# Designing a minibinder for a cupin barrel protein

The target is a Cupin 2 conserved barrel domain-containing protein from Actinomycetota.

Target sequence: MSVNHIVAKEVELVHEESNDLSFRQLVSTKNHGLDLSLTWVEIDGKHRRLMTNKSTRVYYILEGIFTFHVVSEAEICASAGDVVVIGRSKAYDFFGKGKYLVINGPAFQEGDDIYLP

Starting binder: GALEELKDFARRVLNGELSPEEVKDFVKSFLKKYYPGVDVDVPDNLPEFDDPIEEENLKLQIEGLVMNFDKDPKLVTADQLIDFLQDFQSHMSQ

In silico complex, binder last:
């Protein structure tokens, strides 16, 4: 493991049309390893229903208010400074307008998201 | 074909018609048939999670896999099918 300073402005901003969000993969398998990832996200709208295949996902809310619907759980309303932790194989969706960090352990890789009906 | 086999499997899972051994046998056979290059023995006793998947989420998982496979088979990985087997076995061992 090495010491790495990642300058957020230098990381590509990507737009994901399916969820109407923009993101920067600040810590990823490309510049780090497999044990964790950290992605900055800006969203205005609903994120599609999904579950993770392998990772625990941690949402740290930077700005705005987000409503999470986790299957078989009470609705969660999270605001700036709040954390929502969702384990693998838990179905959820959420909506809001704002910004968050999402941390995956282990790191996000293609196929970790299983989109649901 | 592969899609029809997966749909039939999902239907049987959702209806509670399959034992853990039958689910394991399907996953192994399906991977051999349709995922060339996957030559890994599927473990009989996968480690259980401290928080096993609930039935509602297990059903959503297999429904999601079928939906994604119907859209594009490349969206469903061998690991996702193996993980479904692990979740199924953990659920049934409760």
């Amino acid at each position: 493991m090495s010491v790495n300073h990642i300058v957020a402005k230098e990381v590509e901003l990507v737009h994901e049309e399916s969820n109407d969000l923009s993101f920067r993969q600040l810590v990823s398998t490309k510049n780090h390893g497999l044990d964790l990832s950290l992605t900055w996200v800006e969203i205005d709208g609903k994120h599609r229903r999904l579950m993770t295949n392998k990772s625990t996902r941690v949402y740290y809310i930077l700005e705005g208010i987000f409503t999470f619907h986790v299957v078989s759980e009470a609705e969660i309303c999270a605001s700036a400074g709040d954390v929502v932790v969702i384990g693998r194989s838990k179905a959820y969706d959420f909506f809001g307008k704002g910004k968050y960090l999402v941390i995956n352990g282990p790191a996000f890789q293609e196929g970790d998201d299983i989109y649901l009906p | 074909g592969a899609l029809e086999e997966l749909k039939d499997f999902a239907r049987r899972v959702l209806n509670g018609e399959l034992s853990p051994e039958e689910v394991k046998d399907f996953v192994k056979s399906f991977l051999k048939k349709y995922y060339p290059g996957v030559d890994v023995d599927v473990p009989d006793n996968l480690p259980e999670f401290d928080d096993p998947i609930e039935e509602e989420n297990l059903k959503l998982q297999i429904e999601g896999l079928v939906m994604n496979f119907d859209k594009d088979p490349k969206l469903v990985t061998a690991d996702q099918l193996i993980d479904f087997l692990q979740d199924f076995q953990s659920h049934m061992s409760q």

All structures and effects on binding here are computed, so they are plausible estimates rather than measurements.

## Step 1: Asn68Trp

Q: The binder's helical Asn68 hydrogen-bonds to the backbone of target Tyr115. What does tryptophan do here?

A: It underperforms badly in silico, with no reliable binding pose. The bulky ring probably cannot reproduce the small amide's bond.

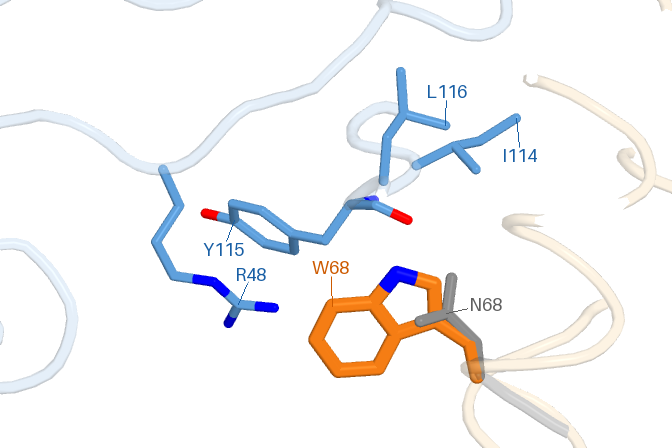
Asn68Trp overlaid on the earlier pose near target Tyr115, with the old side chain gray, the new one orange and target residues blue. Each close-up shows one of several predicted models, with close polar atoms joined by dashes; the text counts only contacts that most of the models share.

## Step 2: Asn68Phe and Asp83Ala

Q: Asn68 bonds to the target's backbone, while binder Asp83 hydrogen-bonds to target Asn53 and salt-bridges to Lys54. What if both become nonpolar?

A: The pair is predicted to destabilize the complex severely, leaving its arrangement uncertain. Phenylalanine cannot make the backbone bond, though either mutation could contribute.

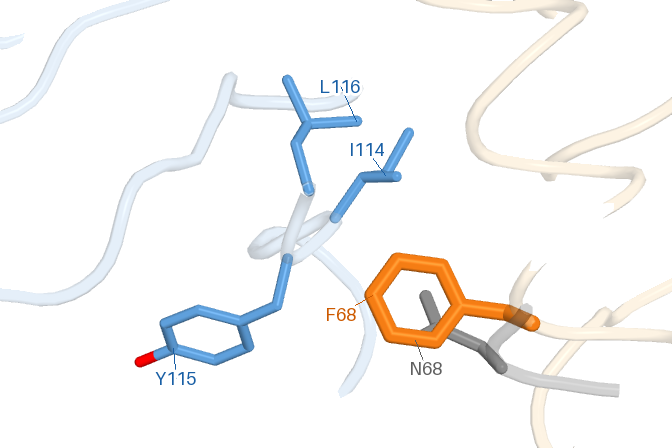
Asn68Phe beside target Ile114, Tyr115 and Leu116.

## Step 3: Leu60Gly

Q: Binder Leu60 rests against target Val71. What follows from removing its side chain?

A: Computed performance collapses, and no dependable pose emerges. Glycine likely leaves a hydrophobic gap and loosens the helix.

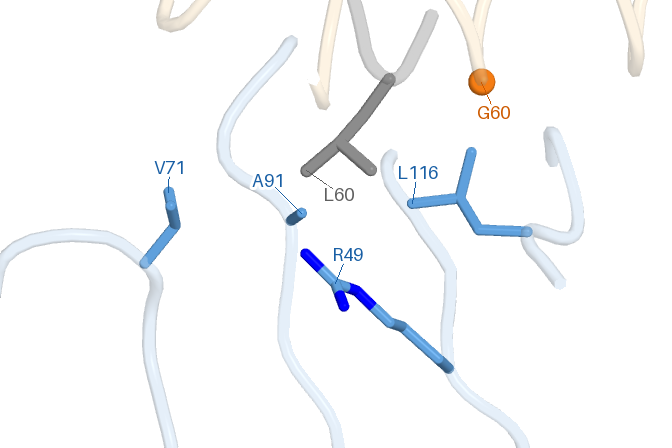
Leu60Gly near target Val71, Ala91 and Leu116.

## Step 4: Gln61Arg

Q: Binder Gln61 lies against Met51 on a target strand. How does arginine compare?

A: It strongly outperforms in silico and gives the new working design. Arg61 retains the Met51 contact and hydrogen-bonds to target Asn53 and Ser89. Its reach may fill the site better, despite the nearby positive charge of target Arg88.

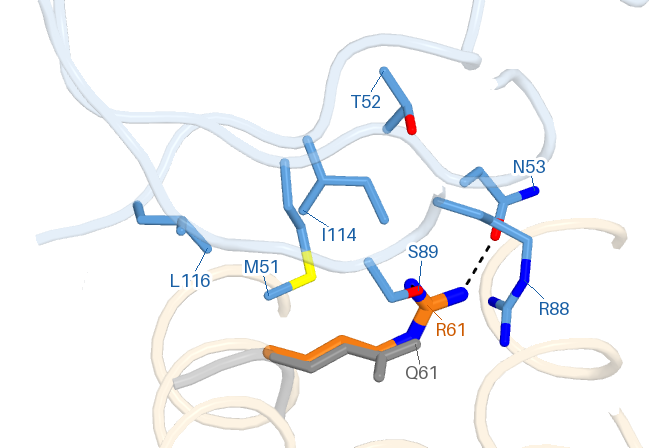
Gln61Arg among target Met51, Asn53, Arg88 and Ser89.

## Step 5: Gly64Phe and Asn68Thr

Q: Binder Gly64 grazes target Tyr115, Leu116 and Pro117, a helical turn from Asn68 and its backbone bond. How do phenylalanine and threonine fare?

A: Far worse than the working design in silico, with no trustworthy pose. The ring may crowd the target, threonine may fall short of the backbone, or both.

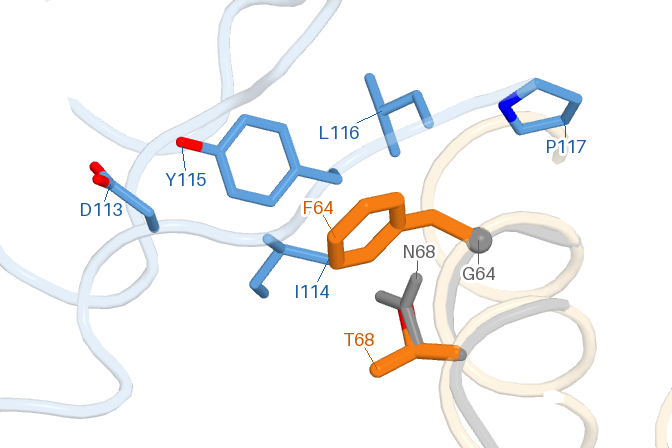
Gly64Phe and Asn68Thr overlaid on the earlier pose near target Tyr115, Leu116 and Pro117.

## Step 6: Leu60Val and Lys71Tyr

Q: Binder Leu60 touches target Val71, and binder Lys71 sits near the similarly charged target Arg48. What do these replacements do?

A: Heavy destabilization is predicted, and the binder's placement is unresolved. Any relief of repulsion may be outweighed by valine's shorter reach, but the effects cannot be separated.

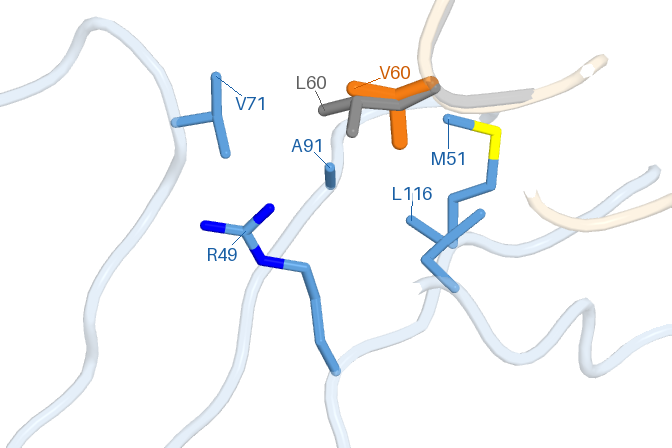
Leu60Val overlaid on the earlier pose near target Val71 and Ala91.

## Step 7: Ile53Thr and Glu63Asp

Q: Binder Ile53, in a loop, meets target Ser89, and helical Glu63 meets target Pro117. What comes of smaller side chains?

A: The variant underperforms sharply in silico and finds no convincing pose. Both contacts may suffer, and aspartate generally suits helices less well.

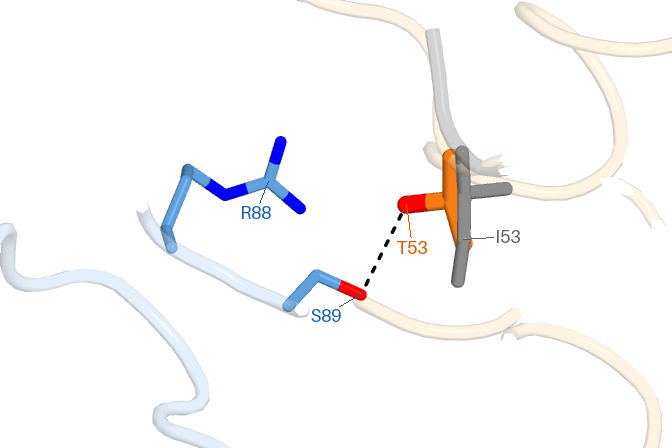
Ile53Thr beside target Arg88 and Ser89.

## Step 8: Asp79Glu and Gln80Met

Q: Binder Asp79 only brushes target Asn53 and Lys54. Gln80 touches target Ile114 and hydrogen-bonds to the Gly111 backbone. How does this pair perform?

A: It is predicted to destabilize the complex greatly. Glu79 gains a salt bridge to Lys54 and Met80 keeps Ile114, but the Gly111 bond disappears, as does binder Glu63's contact with Pro117. The lost backbone bond is a plausible culprit.

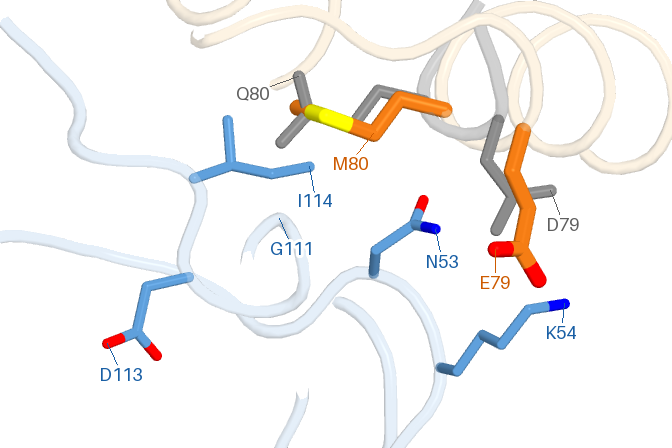
Gln80Met and Asp79Glu near target Lys54, Gly111 and Ile114.

## Step 9: Glu54Tyr and Glu56Leu

Q: Binder Glu54 salt-bridges to target Lys90, while Glu56 touches target Val71 and hydrogen-bonds to Ser72. What if both lose their charge?

A: The design underperforms in silico. Leu56 keeps Val71, but both polar links go, and binder Phe49 and Ile53 slip off target Arg88 and Ser89. The glutamates may help position this binder loop.

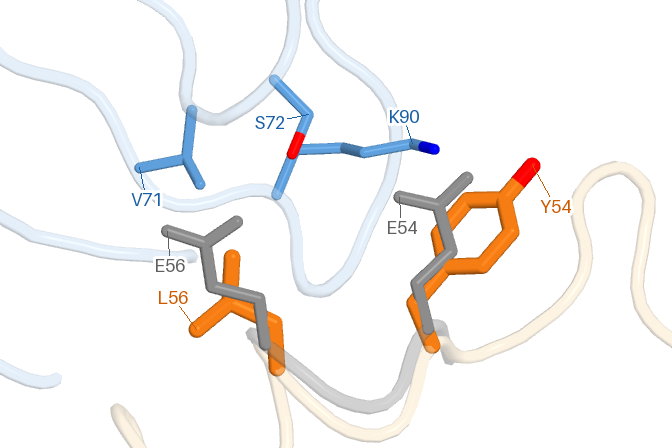
Glu56Leu and Glu54Tyr near target Val71, Ser72 and Lys90.

## Step 10: Glu56Gln and Asn57Trp

Q: Binder Glu56 engages target Val71 and Ser72, and Asn57 hydrogen-bonds to the backbone of target Ala91. What do glutamine and tryptophan bring?

A: A large predicted destabilization. Trp57 spreads over target Met51, Val71, Ser72 and Ala91, but the backbone bond goes, Gln56 scarcely reaches Ser72, and binder Leu60 leaves Val71. The ring seemingly displaces its neighbors.

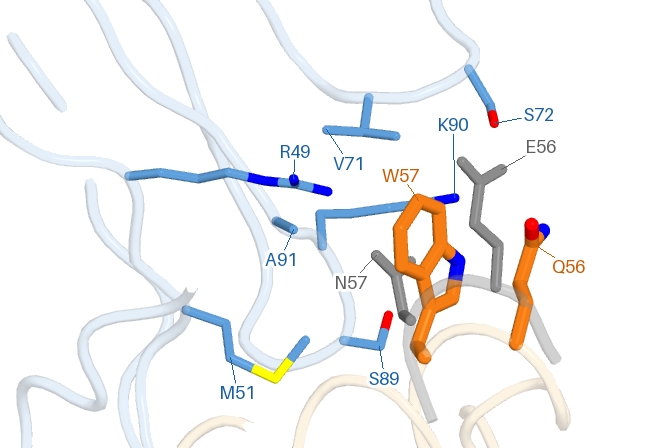
Asn57Trp and Glu56Gln near target Met51, Val71, Ser72 and Ala91.

## Step 11: Pro43Leu and Phe49Leu

Q: Binder Pro43 sits in a helix without lasting target contact, and loop residue Phe49 leans on target Arg88. What happens with leucine at both?

A: The pair outperforms in silico and enters the working design. Leu43 makes no persistent contact and Leu49 only skims Arg88, so the contacts do not explain the gain. Replacing proline might steady the binder's fold.

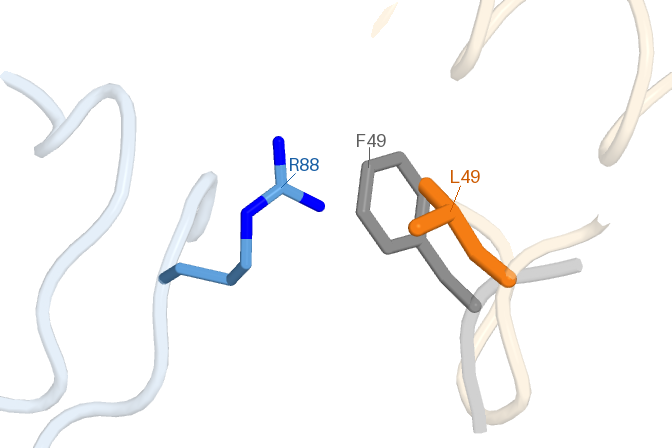
Phe49Leu beside target Arg88.

## Step 12: Leu60Val and Glu63Met

Q: Binder Leu60 contacts target Val71, and Glu63 lies by target Pro117. How do valine and methionine compare?

A: They underperform by a wide margin in silico, without a credible pose. Valine is shared with step 6, which casts suspicion on it without isolating it.

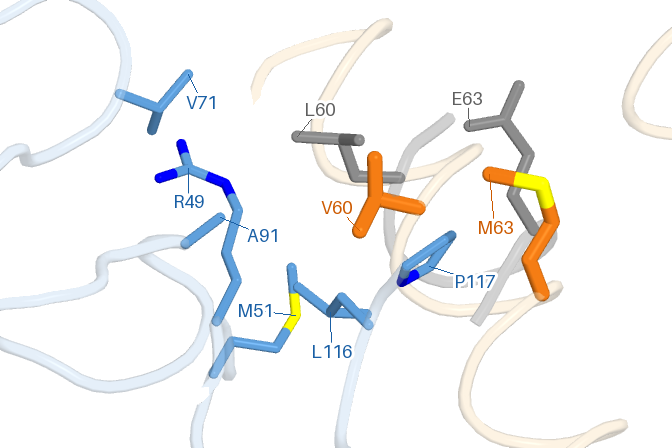
Leu60Val and Glu63Met near target Val71 and Pro117.

## Step 13: Arg61Met

Q: Binder Arg61 touches target Met51 and bonds to Asn53 and Ser89, close to Arg88. What does methionine change?

A: Predicted stability is essentially level, so Arg61 stays. Met61 nestles against target Met51, Asn53 and Ile114. Nonpolar packing and reduced repulsion apparently offset the missing hydrogen bonds.

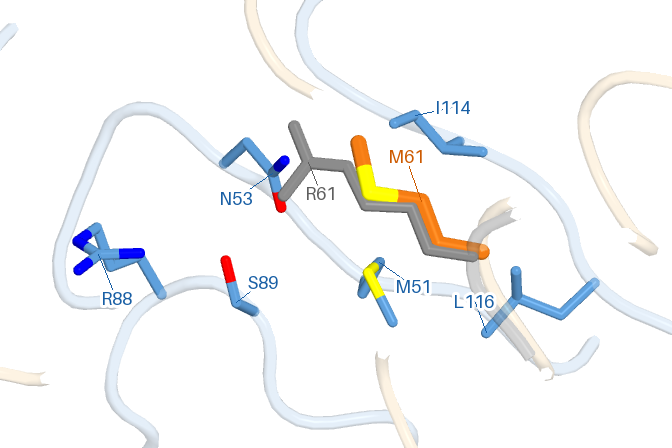
Arg61Met among target Met51, Asn53 and Ile114.

## Step 14: Glu56Gly

Q: Binder Glu56 reaches target Val71 and Ser72. What does glycine do at this helix position?

A: It is predicted to destabilize the complex. Gly56 holds neither contact, and its flexibility may also weaken the helix.

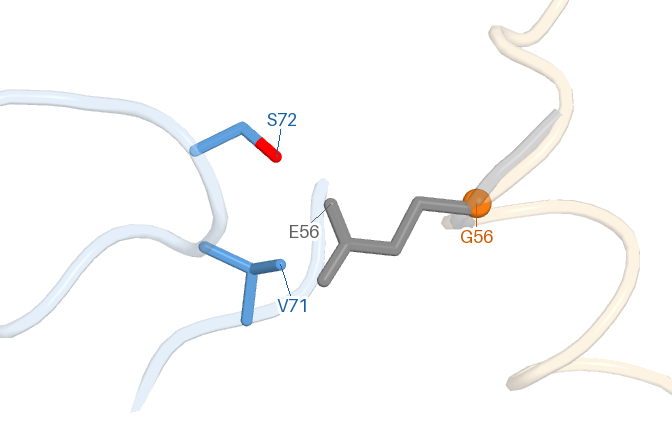
Glu56Gly beside target Val71 and Ser72.

## Step 15: Glu54Trp and Gly64Tyr

Q: Binder Glu54 pairs with target Lys90 near the acidic Glu73, and Gly64 lightly touches target Tyr115 through Pro117. How do aromatic rings fare?

A: In silico, the variant falls far behind and has no settled pose. Crowding at 64 would fit step 5, though losing the salt bridge could also matter.

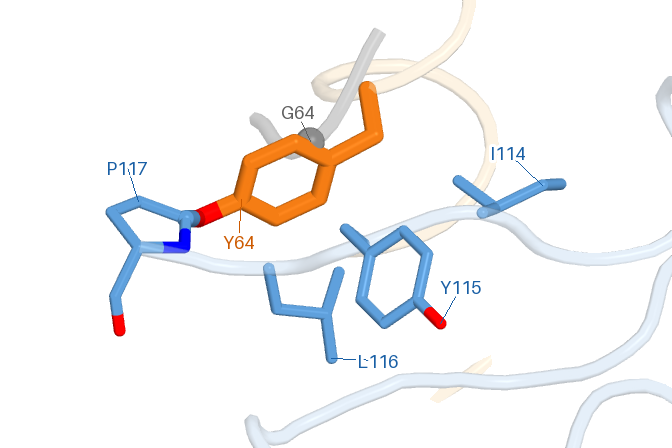
Gly64Tyr near target Tyr115, Leu116 and Pro117.

## Step 16: Arg61Met and Asp83Gly

Q: Binder Arg61 contacts target Met51, Asn53 and Ser89, while Asp83 engages target Asn53 and Lys54. What does this combination do?

A: It is predicted to stabilize the complex, and both mutations join the working design. Met61 covers Met51 and Ile114, and Gly83 hardly touches the target. Binder Asp79 now salt-bridges to Lys54 and bonds to Asn53 through a backbone hydrogen bond. Since Arg61Met alone was neutral, Asp83Gly appears to supply the gain in this setting, perhaps by letting its helix settle closer.

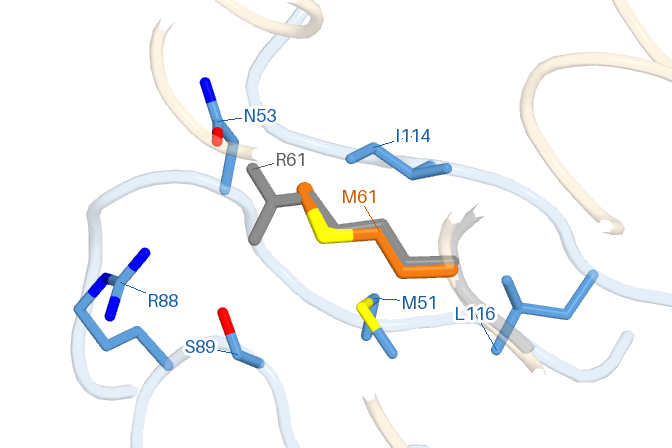
Arg61Met near target Met51, Asn53 and Ile114.

## Step 17: Asp87Asn

Q: Binder Asp87 salt-bridges to target Arg88 and hydrogen-bonds to Ser89. What is the effect of neutralizing it?

A: The variant ties in silico, and Asp87 remains. Asn87 gives up both links and just grazes Ser89, suggesting that they contribute little overall.

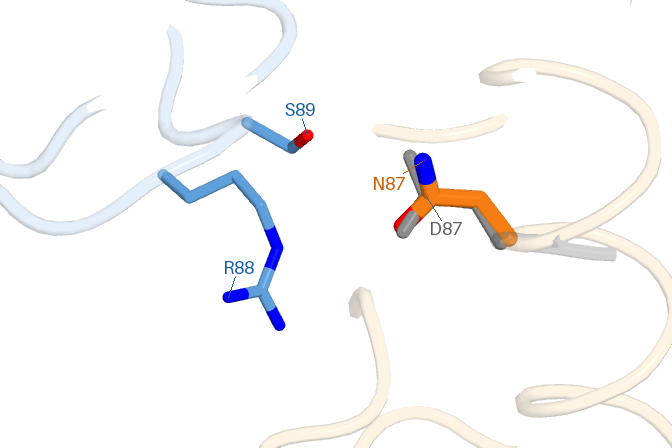
Asp87Asn beside target Arg88 and Ser89.

## Step 18: Leu60Ile and Glu63Asp

Q: Binder Leu60 sits on target Val71, while Glu63 now only brushes target Pro117. How do these close relatives perform?

A: They underperform in silico. Ile60 touches target Met51, Val71, Ala91 and Leu116, but Asp63 loses touch with the target and binder Met67 leaves Leu116. Either mutation may shift the helix unfavorably.

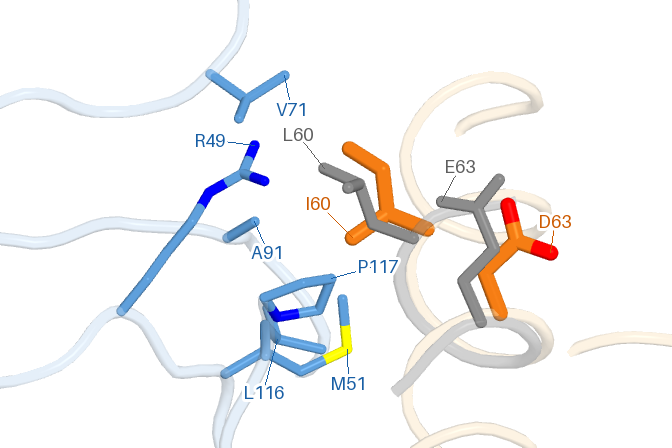
Leu60Ile and Glu63Asp near target Val71, Leu116 and Pro117.

## Step 19: Leu60Phe

Q: What happens when binder Leu60, against target Val71, becomes aromatic?

A: The complex is predicted to lose stability, although Phe60 reaches both Val71 and Ala91. Smaller, differently branched and larger residues have all trailed here, suggesting that leucine's shape matters.

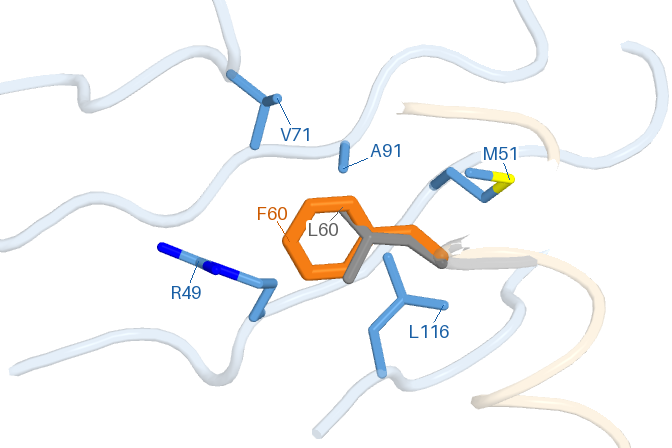
Leu60Phe near target Val71 and Ala91.

## The final design

The best design comes from step 16 and carries Pro43Leu, Phe49Leu, Gln61Met and Asp83Gly. It far outperforms the start in silico, with a confidently predicted interface.

Final binder: GALEELKDFARRVLNGELSPEEVKDFVKSFLKKYYPGVDVDVLDNLPELDDPIEEENLKLMIEGLVMNFDKDPKLVTADQLIGFLQDFQSHMSQ

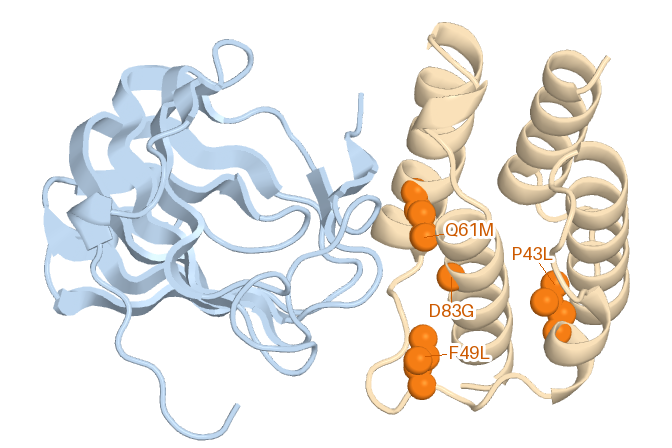
The final complex, with the target pale blue, the binder pale orange and side chains that differ from the start as orange spheres.

## What this target wants

The predictions favor a hydrophobic center. Binder Leu60 meets target Val71, Met61 and Leu65 meet Ile114, and Met67 covers Leu116 and Pro117. Position 61 does best with a long, flexible side chain over target Met51, either methionine or arginine.

Around this center, they favor amides that bond to the target's backbone: Asn57 to Ala91, Asn68 to Tyr115 and Gln80 to Gly111. Of these, only Asn68 is tested alone. Glutamate is preferred at 56, and binder Glu54 and Asp79 pair with target Lys90 and Lys54, while the charge at 87 seems dispensable. Alongside Met61, glycine is favored over aspartate at 83.

The predictions argue against replacing Leu60 or Asn68 and, on evidence from paired mutations, against rings at 54, 57 or 64. Extra contacts do not reliably improve the modelled complex, especially when they come at the cost of a backbone hydrogen bond.